# Side-chain changes in a minibinder for phosphoglycerate mutase

The target was bacterial 2,3-diphosphoglycerate-dependent phosphoglycerate mutase.

Target sequence: MKTLTLYLIRHGQTEWNVQGLMQGWGDSPLTAQGIHAACLTGRALCDIPFAAAYSSCLPRTIATARHILHERAAHVPLFQHTGLNEQHFGDWEGRKVEDIRATAEFQQLVNAPAAYRAETNGGETWAQLAARAQAAINDIVRVHESGNLLIVSHGHTLRLLLALMQGATWQNHREAGRSETLHNTAINIVRYRAENDDSNGHFQVERVNDTAHLA

Starting binder sequence: SLKRVTFRLRRPDGTILALFFYKDDSDEVIRDGDTVTYIDSDPDSGLDFVFIYNTKTQSFYIKVRKAQ

In silico complex, binder last:
């Protein structure tokens, strides 16, 4: 029986978060508040013996993971996985969300995932994000035999993954009760169990959106 | 100085994954046939992070053990 515990963390607040700009593969620095929240998260997790840490390839998750891990004396190897990247929004990136919000395509993105086609921005559909993000989680759980893993990723990616792990589909994950907006540096905890090293295992979501350490 | 290292891993469907991490030049590397073992030792915790890579099958495993 393989058992892993996944600590899934949305990156700290960034300058584009504060400015209300669409952020996907486009990147901006962590704010001072974002760095501080990452440090608080690291202190909350400092006694957990991580076997490894994973970030996306985008600088904001790498920086968040480094601040989290800096709060412990012990070294933890940090890996980057492109499958953990945020949803790609193409031509929307860097634009004010308030300028896009009224469009039918943005309303499909947030309210009707099955209908969203990414036609005007050249980004990723929810189906494309689901496929690569699930593949990234499967890659990670396949290479570990036991222990705790730190995984730092993004708002759309983690919200979707948590919904899928709770039995949602990518089509319905935005329906009421199936998922929620994740706070920057909130702690999400998922247990993974598999009968052998190469079988599909089962995820049990144990905690979502815990911000108690941020008070 | 640290170097970014890429492991190229084969998924069950035959596609290739790239994982990146940073390697210290002082870390121990053991080569035995198709198996490359990288040991990332942390004296502060007394733990070894053991990365085991097979160059023929392109498989990768990570184990944590007490330092010897």
């Amino acid at each position: 029986m393989k058992t892993l515990t996944l600590y899934l963390i949305r990156h700290g607040q960034t300058e584009w978060n504060v400015q209300g700009l669409m952020q996907g593969w486009g990147d901006s620095p962590l704010t001072a508040q974002g760095i501080h929240a990452a440090c608080l998260t690291g202190r909350a997790l400092c006694d957990i013996p991580f076997a490894a840490a994973y970030s996306s390839c985008l600088p904001r998750t790498i920086a968040t993971a480094r601040h989290i891990l800096h709060e412990r004396a012990a070294h933890v190897p940090l890996f980057q996985h492109t499958g953990l990247n945020e949803q790609h929004f193409g031509d929307w990136e860097g634009r004010k969300v308030e300028d896009i919000r009224a469009t039918a395509e943005f309303q499909q993105l947030v309210n009707a995932p099955a209908a969203y086609r990414a036609e005007t921005n050249g980004g990723e559909t929810w189906a494309q994000l689901a496929a690569r993000a699930q593949a990234a989680i499967n890659d990670i759980v396949r290479v570990h035999e036991s222990g705790n893993l730190l995984i730092v990723s993004h708002g759309h990616t983690l919200r979707l993954l948590l919904a899928l792990m709770q039995g949602a589909t990518w089509q319905n994950h935005r329906e009421a009760g199936r998922s929620e907006t994740l706070h920057n540096t909130a702690i999400n905890i998922v247990r993974y169990r598999a009968e052998n090293d190469d079988s599909n295992g089962h995820f049990q979501v144990e905690r979502v959106n815990d911000t108690a350490h941020l008070a | 100085s640290l170097k970014r290292v890429t492991f190229r891993l084969r998924r069950p469907d035959g596609t290739i994954l790239a994982l990146f991490f940073y390697k210290d030049d002082s870390d121990e590397v053991i080569r035995d046939g198709d198996t490359v073992t990288y040991i990332d030792s942390d004296p502060d915790s007394g733990l070894d992070f053991v990365f085991i890579y097979n160059t023929k099958t392109q498989s990768f495993y990570i184990k944590v053990r007490k330092a010897q």

Every structure here, and every gain, loss or tie, was computed rather than measured.

## 1. V64T

The first step put threonine in place of V64, which sat on the binder's sixth strand against target A51. The variant was predicted to be a worse binder than the starting design, which remained the incumbent. It could not be placed on the target with confidence. Threonine is about the size of valine, so the likely cost was bringing a hydroxyl into a nonpolar contact.

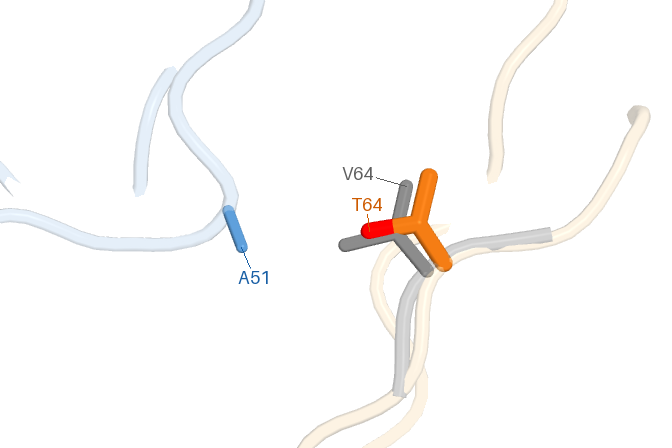
V64T beside target A51, with the old side chain in gray, the new one in orange and target residues in blue. The close-ups each come from a single predicted structure, whose polar contacts are dashed; the text counts only contacts that most of the models share.

## 2. R11N

Binder R11, on strand 1, formed a salt bridge with target D139 and was changed to asparagine. The variant was expected to bind less avidly than the incumbent. No reliable complex emerged, but a short, neutral amide presumably could replace neither arginine's reach nor its charge.

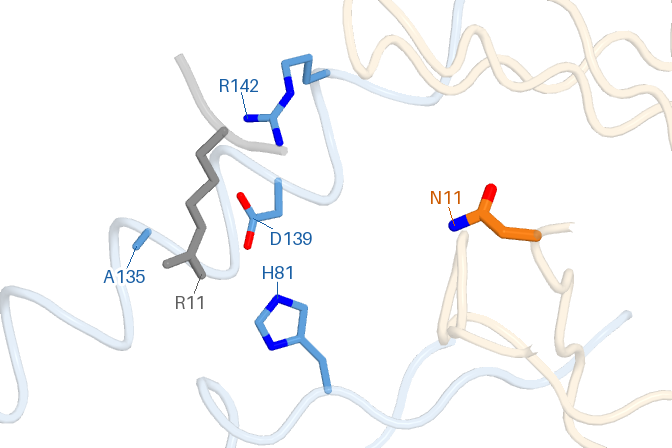
R11N overlaid on the incumbent's pose, with target H81, A135, D139 and R142.

## 3. D44V

D44, in a binder loop, only grazed target A73. Changing it to valine gave a design predicted to bind more tightly, and this became the incumbent. V44 rested against target A73 and A74, although binder Y61 lost its contact with target V143. Two alanines offer little to a carboxylate, so a small hydrophobic side chain probably suited this patch better.

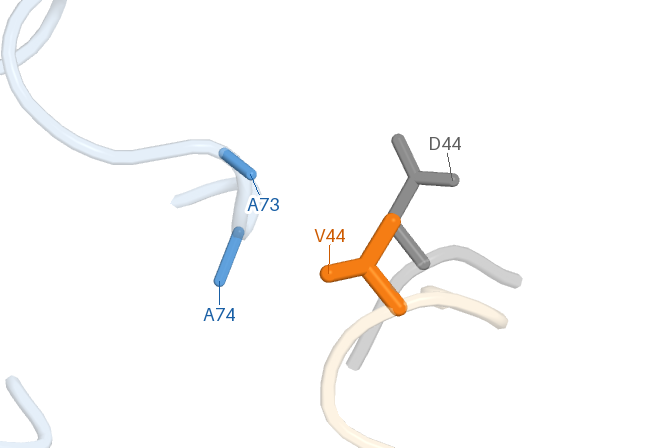
D44V with target A73 and A74.

## 4. F60L

Leucine replaced F60, which lay on binder strand 6 against target F79 and V143. In terms of predicted binding, this was a large improvement over the incumbent, and it was carried forward with D44V.

L60 kept V143 and gave up F79. Beside it, binder Y61 now packed against target E145 and hydrogen-bonded to it, while binder I62 added side-chain contact with V143. The smaller residue may have let the whole strand settle more favorably.

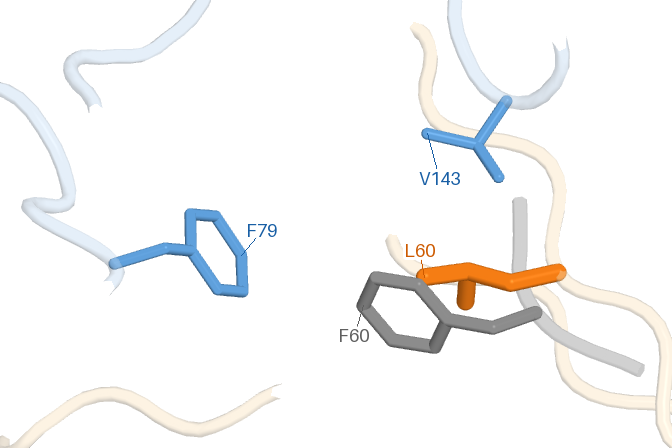
F60L with target F79 and V143.

## 5. I62H

Further along strand 6, binder I62 touched target F79, V143 and H144 and made backbone hydrogen bonds with V143 and E145. With histidine there, the binder was expected to underperform the incumbent by a wide margin.

H62 contacted target A51 and hydrogen-bonded to its backbone, retaining H144 and the backbone bond to V143. However, the packing against F79 and V143 disappeared, as did the backbone bond to E145 and binder K63's contact with that residue. The new polar interaction apparently could not repay the lost hydrophobic fit.

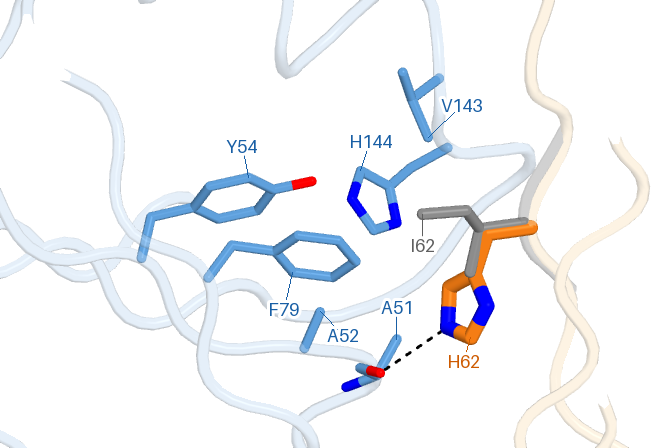
I62H among target A51, Y54, F79, V143 and H144.

## 6. F49L

Binder F49, on strand 5, spanned target A51, H75 and P77 and was changed to leucine. The variant was modelled as a far worse binder than the incumbent. L49 reached A51 and P77 but missed H75. Elsewhere, binder L19 lost target H81, and binder I62 lost its packing against F79 and V143. The broad ring probably helped seat the binder well beyond its immediate neighbors.

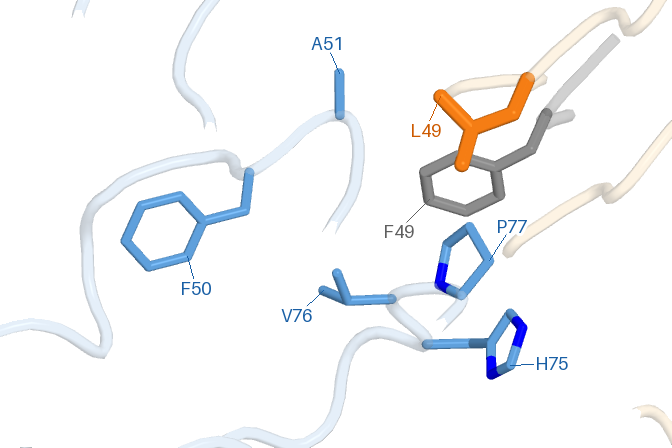
F49L with target F50, A51, H75, V76 and P77.

## 7. F20I

Isoleucine replaced F20 on binder strand 2, a residue that leaned on target Q80 and paired with it backbone to backbone. The variant was predicted to bind less avidly than the incumbent. The hydrogen bond survived, while the side-chain contact did not. That loss may have mattered, or isoleucine's branch close to the backbone may have fitted awkwardly.

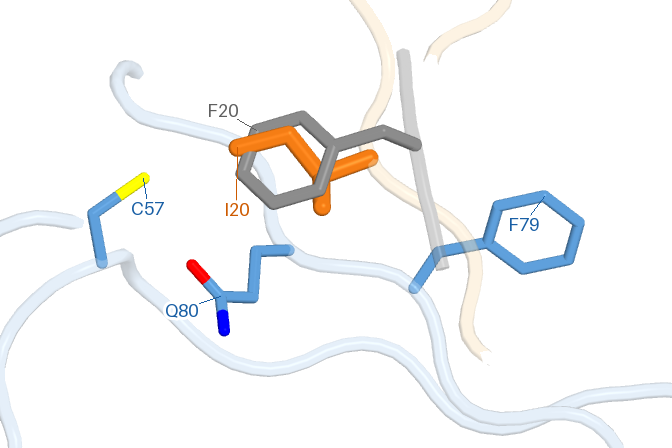
F20I with target C57, F79 and Q80.

## 8. L19Y

Also on strand 2, binder L19 nestled among target Y54, F79 and H81. Changing it to tyrosine made predicted binding much looser than the incumbent's. There was no trustworthy bound structure to inspect, but a long ring tipped with a hydroxyl may have been too large and too polar for the space.

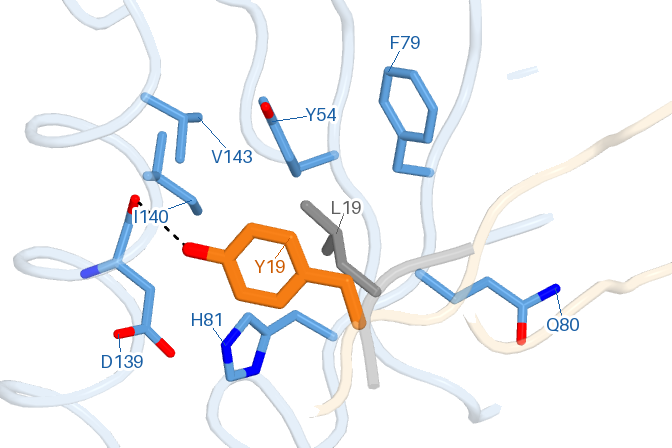
L19Y among target Y54, F79, H81, D139 and V143.

## 9. R11Y

This step changed binder R11, the strand 1 partner of target D139, to tyrosine. For predicted binding, it was a large step backward from the incumbent, and the binder's placement was uncertain. Tyrosine, like asparagine, cannot make the salt bridge, which suggests that the positive charge mattered. Its rigid bulk may have added a further penalty.

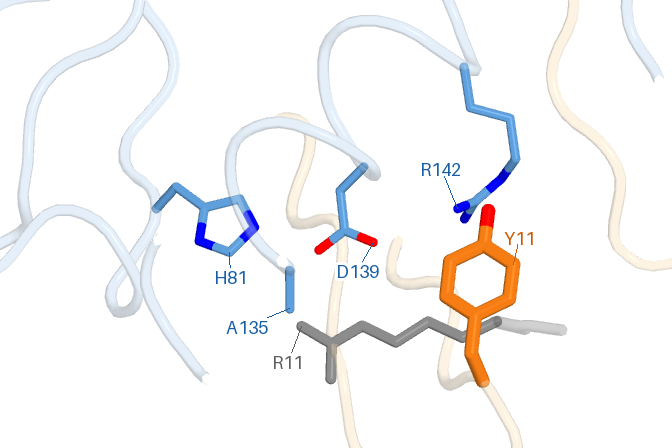
R11Y overlaid on the incumbent's pose, with target H81, A135, D139 and R142.

## 10. F21R

Binder F21, on strand 2, lay against target P77 and F79. With arginine in its place, the binder was expected to fall far short of the incumbent. No convincing docked arrangement was found. Proline and phenylalanine offer a nonpolar surface, which probably favored a ring over a flexible, charged side chain.

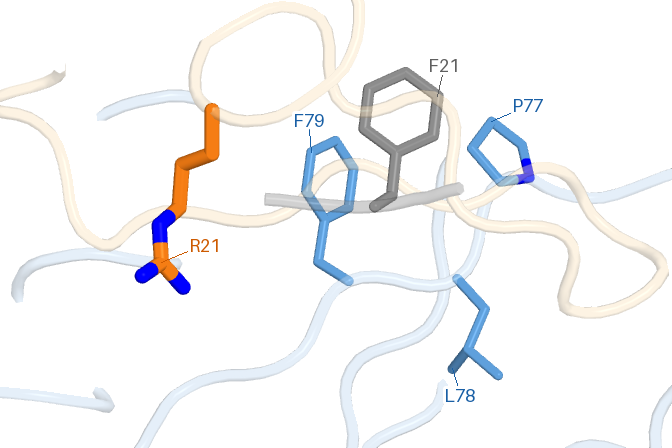
F21R overlaid on the incumbent's pose, with target P77, L78 and F79.

## 11. F51D

Aspartate replaced binder F51, which met the same target pair, P77 and F79, from strand 5. The variant was computed to be a much poorer binder than the incumbent, and its position on the target was unresolved. The change likely cost twice, removing a large hydrophobic surface and adding a carboxylate that is expensive to take out of water.

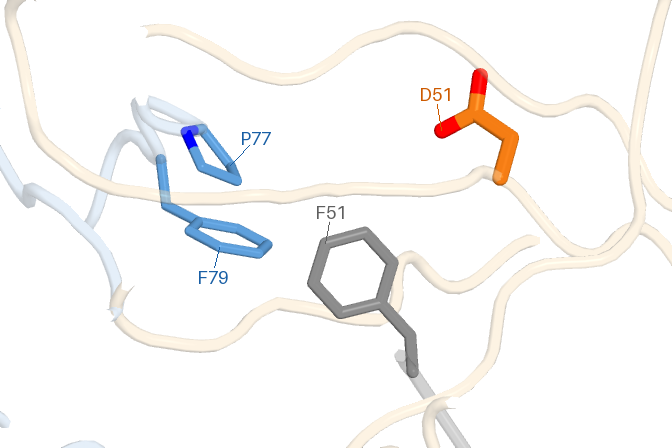
F51D overlaid on the incumbent's pose, with target P77 and F79.

## 12. L17G

Binder L17, on strand 2, touched target H81 and D139, and glycine removed its side chain altogether. The variant was predicted to bind far more avidly than the incumbent, so L17G joined D44V and F60L.

G17 hardly reached D139, but binder L9 now packed against that residue. Binder F21 lost target P77, and target E145 lost both its backbone bond to binder I62 and its contact with K63. These contacts do not explain so large a gain. Relief of crowding near the R11 salt bridge is one possibility, and extra backbone freedom is another.

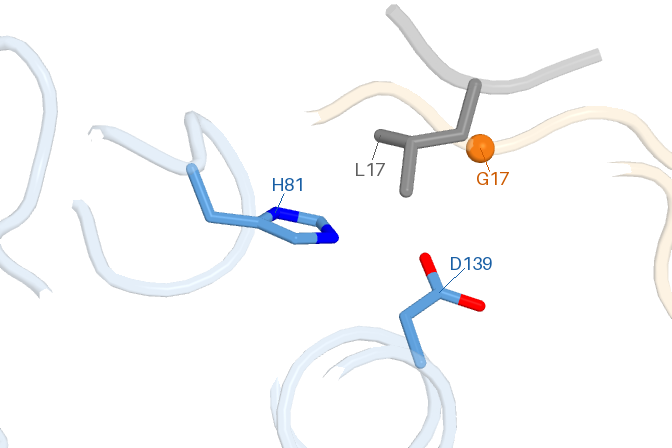
L17G with target H81 and D139.

## 13. F20S

In the new incumbent, binder F20 touched target C57 and Q80 and still paired with the Q80 backbone. A change to serine was predicted to be about indistinguishable in binding, and it was not kept.

S20 made only the backbone hydrogen bond, just as I20 had. The ring therefore seemed dispensable, and isoleucine's penalty more plausibly came from its shape, though the two changes were tested in different backgrounds.

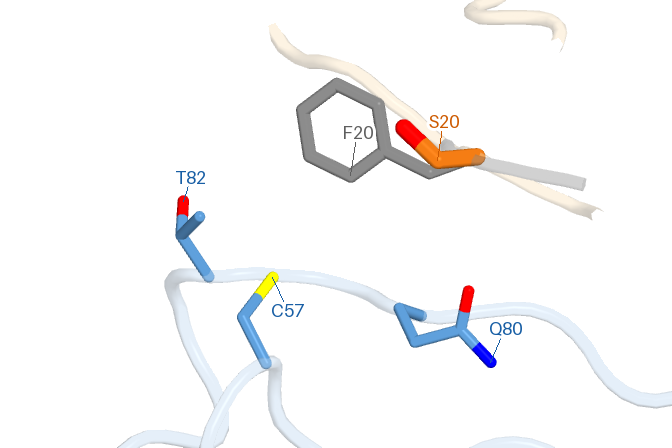
F20S with target C57, Q80 and T82.

## 14. L19F

Phenylalanine replaced binder L19, still seated against target Y54, F79 and H81. In terms of predicted binding, this was a loss relative to the incumbent. F19 kept those partners and added target D139 and V143, while binder L9 lost D139. Both aromatic replacements thus fared worse than leucine, suggesting a site with limited room, where touching more residues need not mean fitting better.

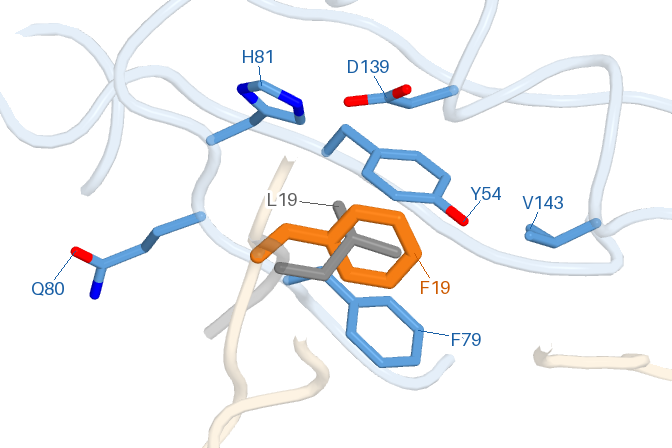
L19F among target Y54, F79, H81, D139 and V143.

## 15. Y61K

Binder Y61, on strand 6, rested on target E145 and hydrogen-bonded to it. With lysine there, the binder was expected to track the incumbent closely, so tyrosine stayed.

K61 formed salt bridges with target E145 and D197 and a hydrogen bond to the R142 backbone, and binder F21 regained P77. However, the lysine also came close to target K2. That repulsion, together with the cost of desolvating charges, may have cancelled the benefit.

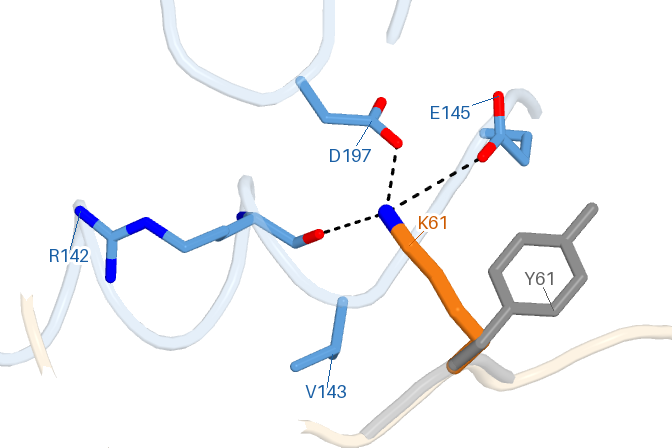
Y61K with target R142, V143, E145 and D197.

## What the predictions favor

The best design was D44V/F60L/L17G, which had a confidently modelled interface and was predicted to bind far better than the start.

Final binder sequence: SLKRVTFRLRRPDGTIGALFFYKDDSDEVIRDGDTVTYIDSDPVSGLDFVFIYNTKTQSLYIKVRKAQ

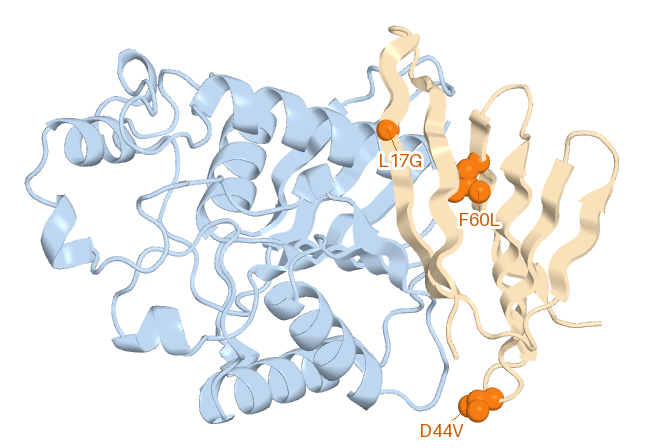
The final complex, with the target in pale blue, the binder in pale orange and the side chains that differ from the start as orange spheres.

The predictions favor a hydrophobic binder face over target A51, P77, F79 and V143. It needs aromatic rings at binder positions 21, 49 and 51, and aliphatic side chains at 19, 60, 62 and 64. Size preferences are local: leucine was preferred to phenylalanine at 19 and 60, and the reverse held at 49.

Around that face, they favor arginine at binder position 11 opposite target D139, a small hydrophobic residue at 44 against target A73 and A74, and glycine over leucine at 17. Binder positions 20 and 62 supply backbone hydrogen bonds to target Q80 and V143. There is some latitude at 20, which accepted serine though not isoleucine, and at 61, which accepted lysine.

They argue against putting polar or charged groups in the hydrophobic face, removing the charge at binder position 11, or crowding position 19 with a ring.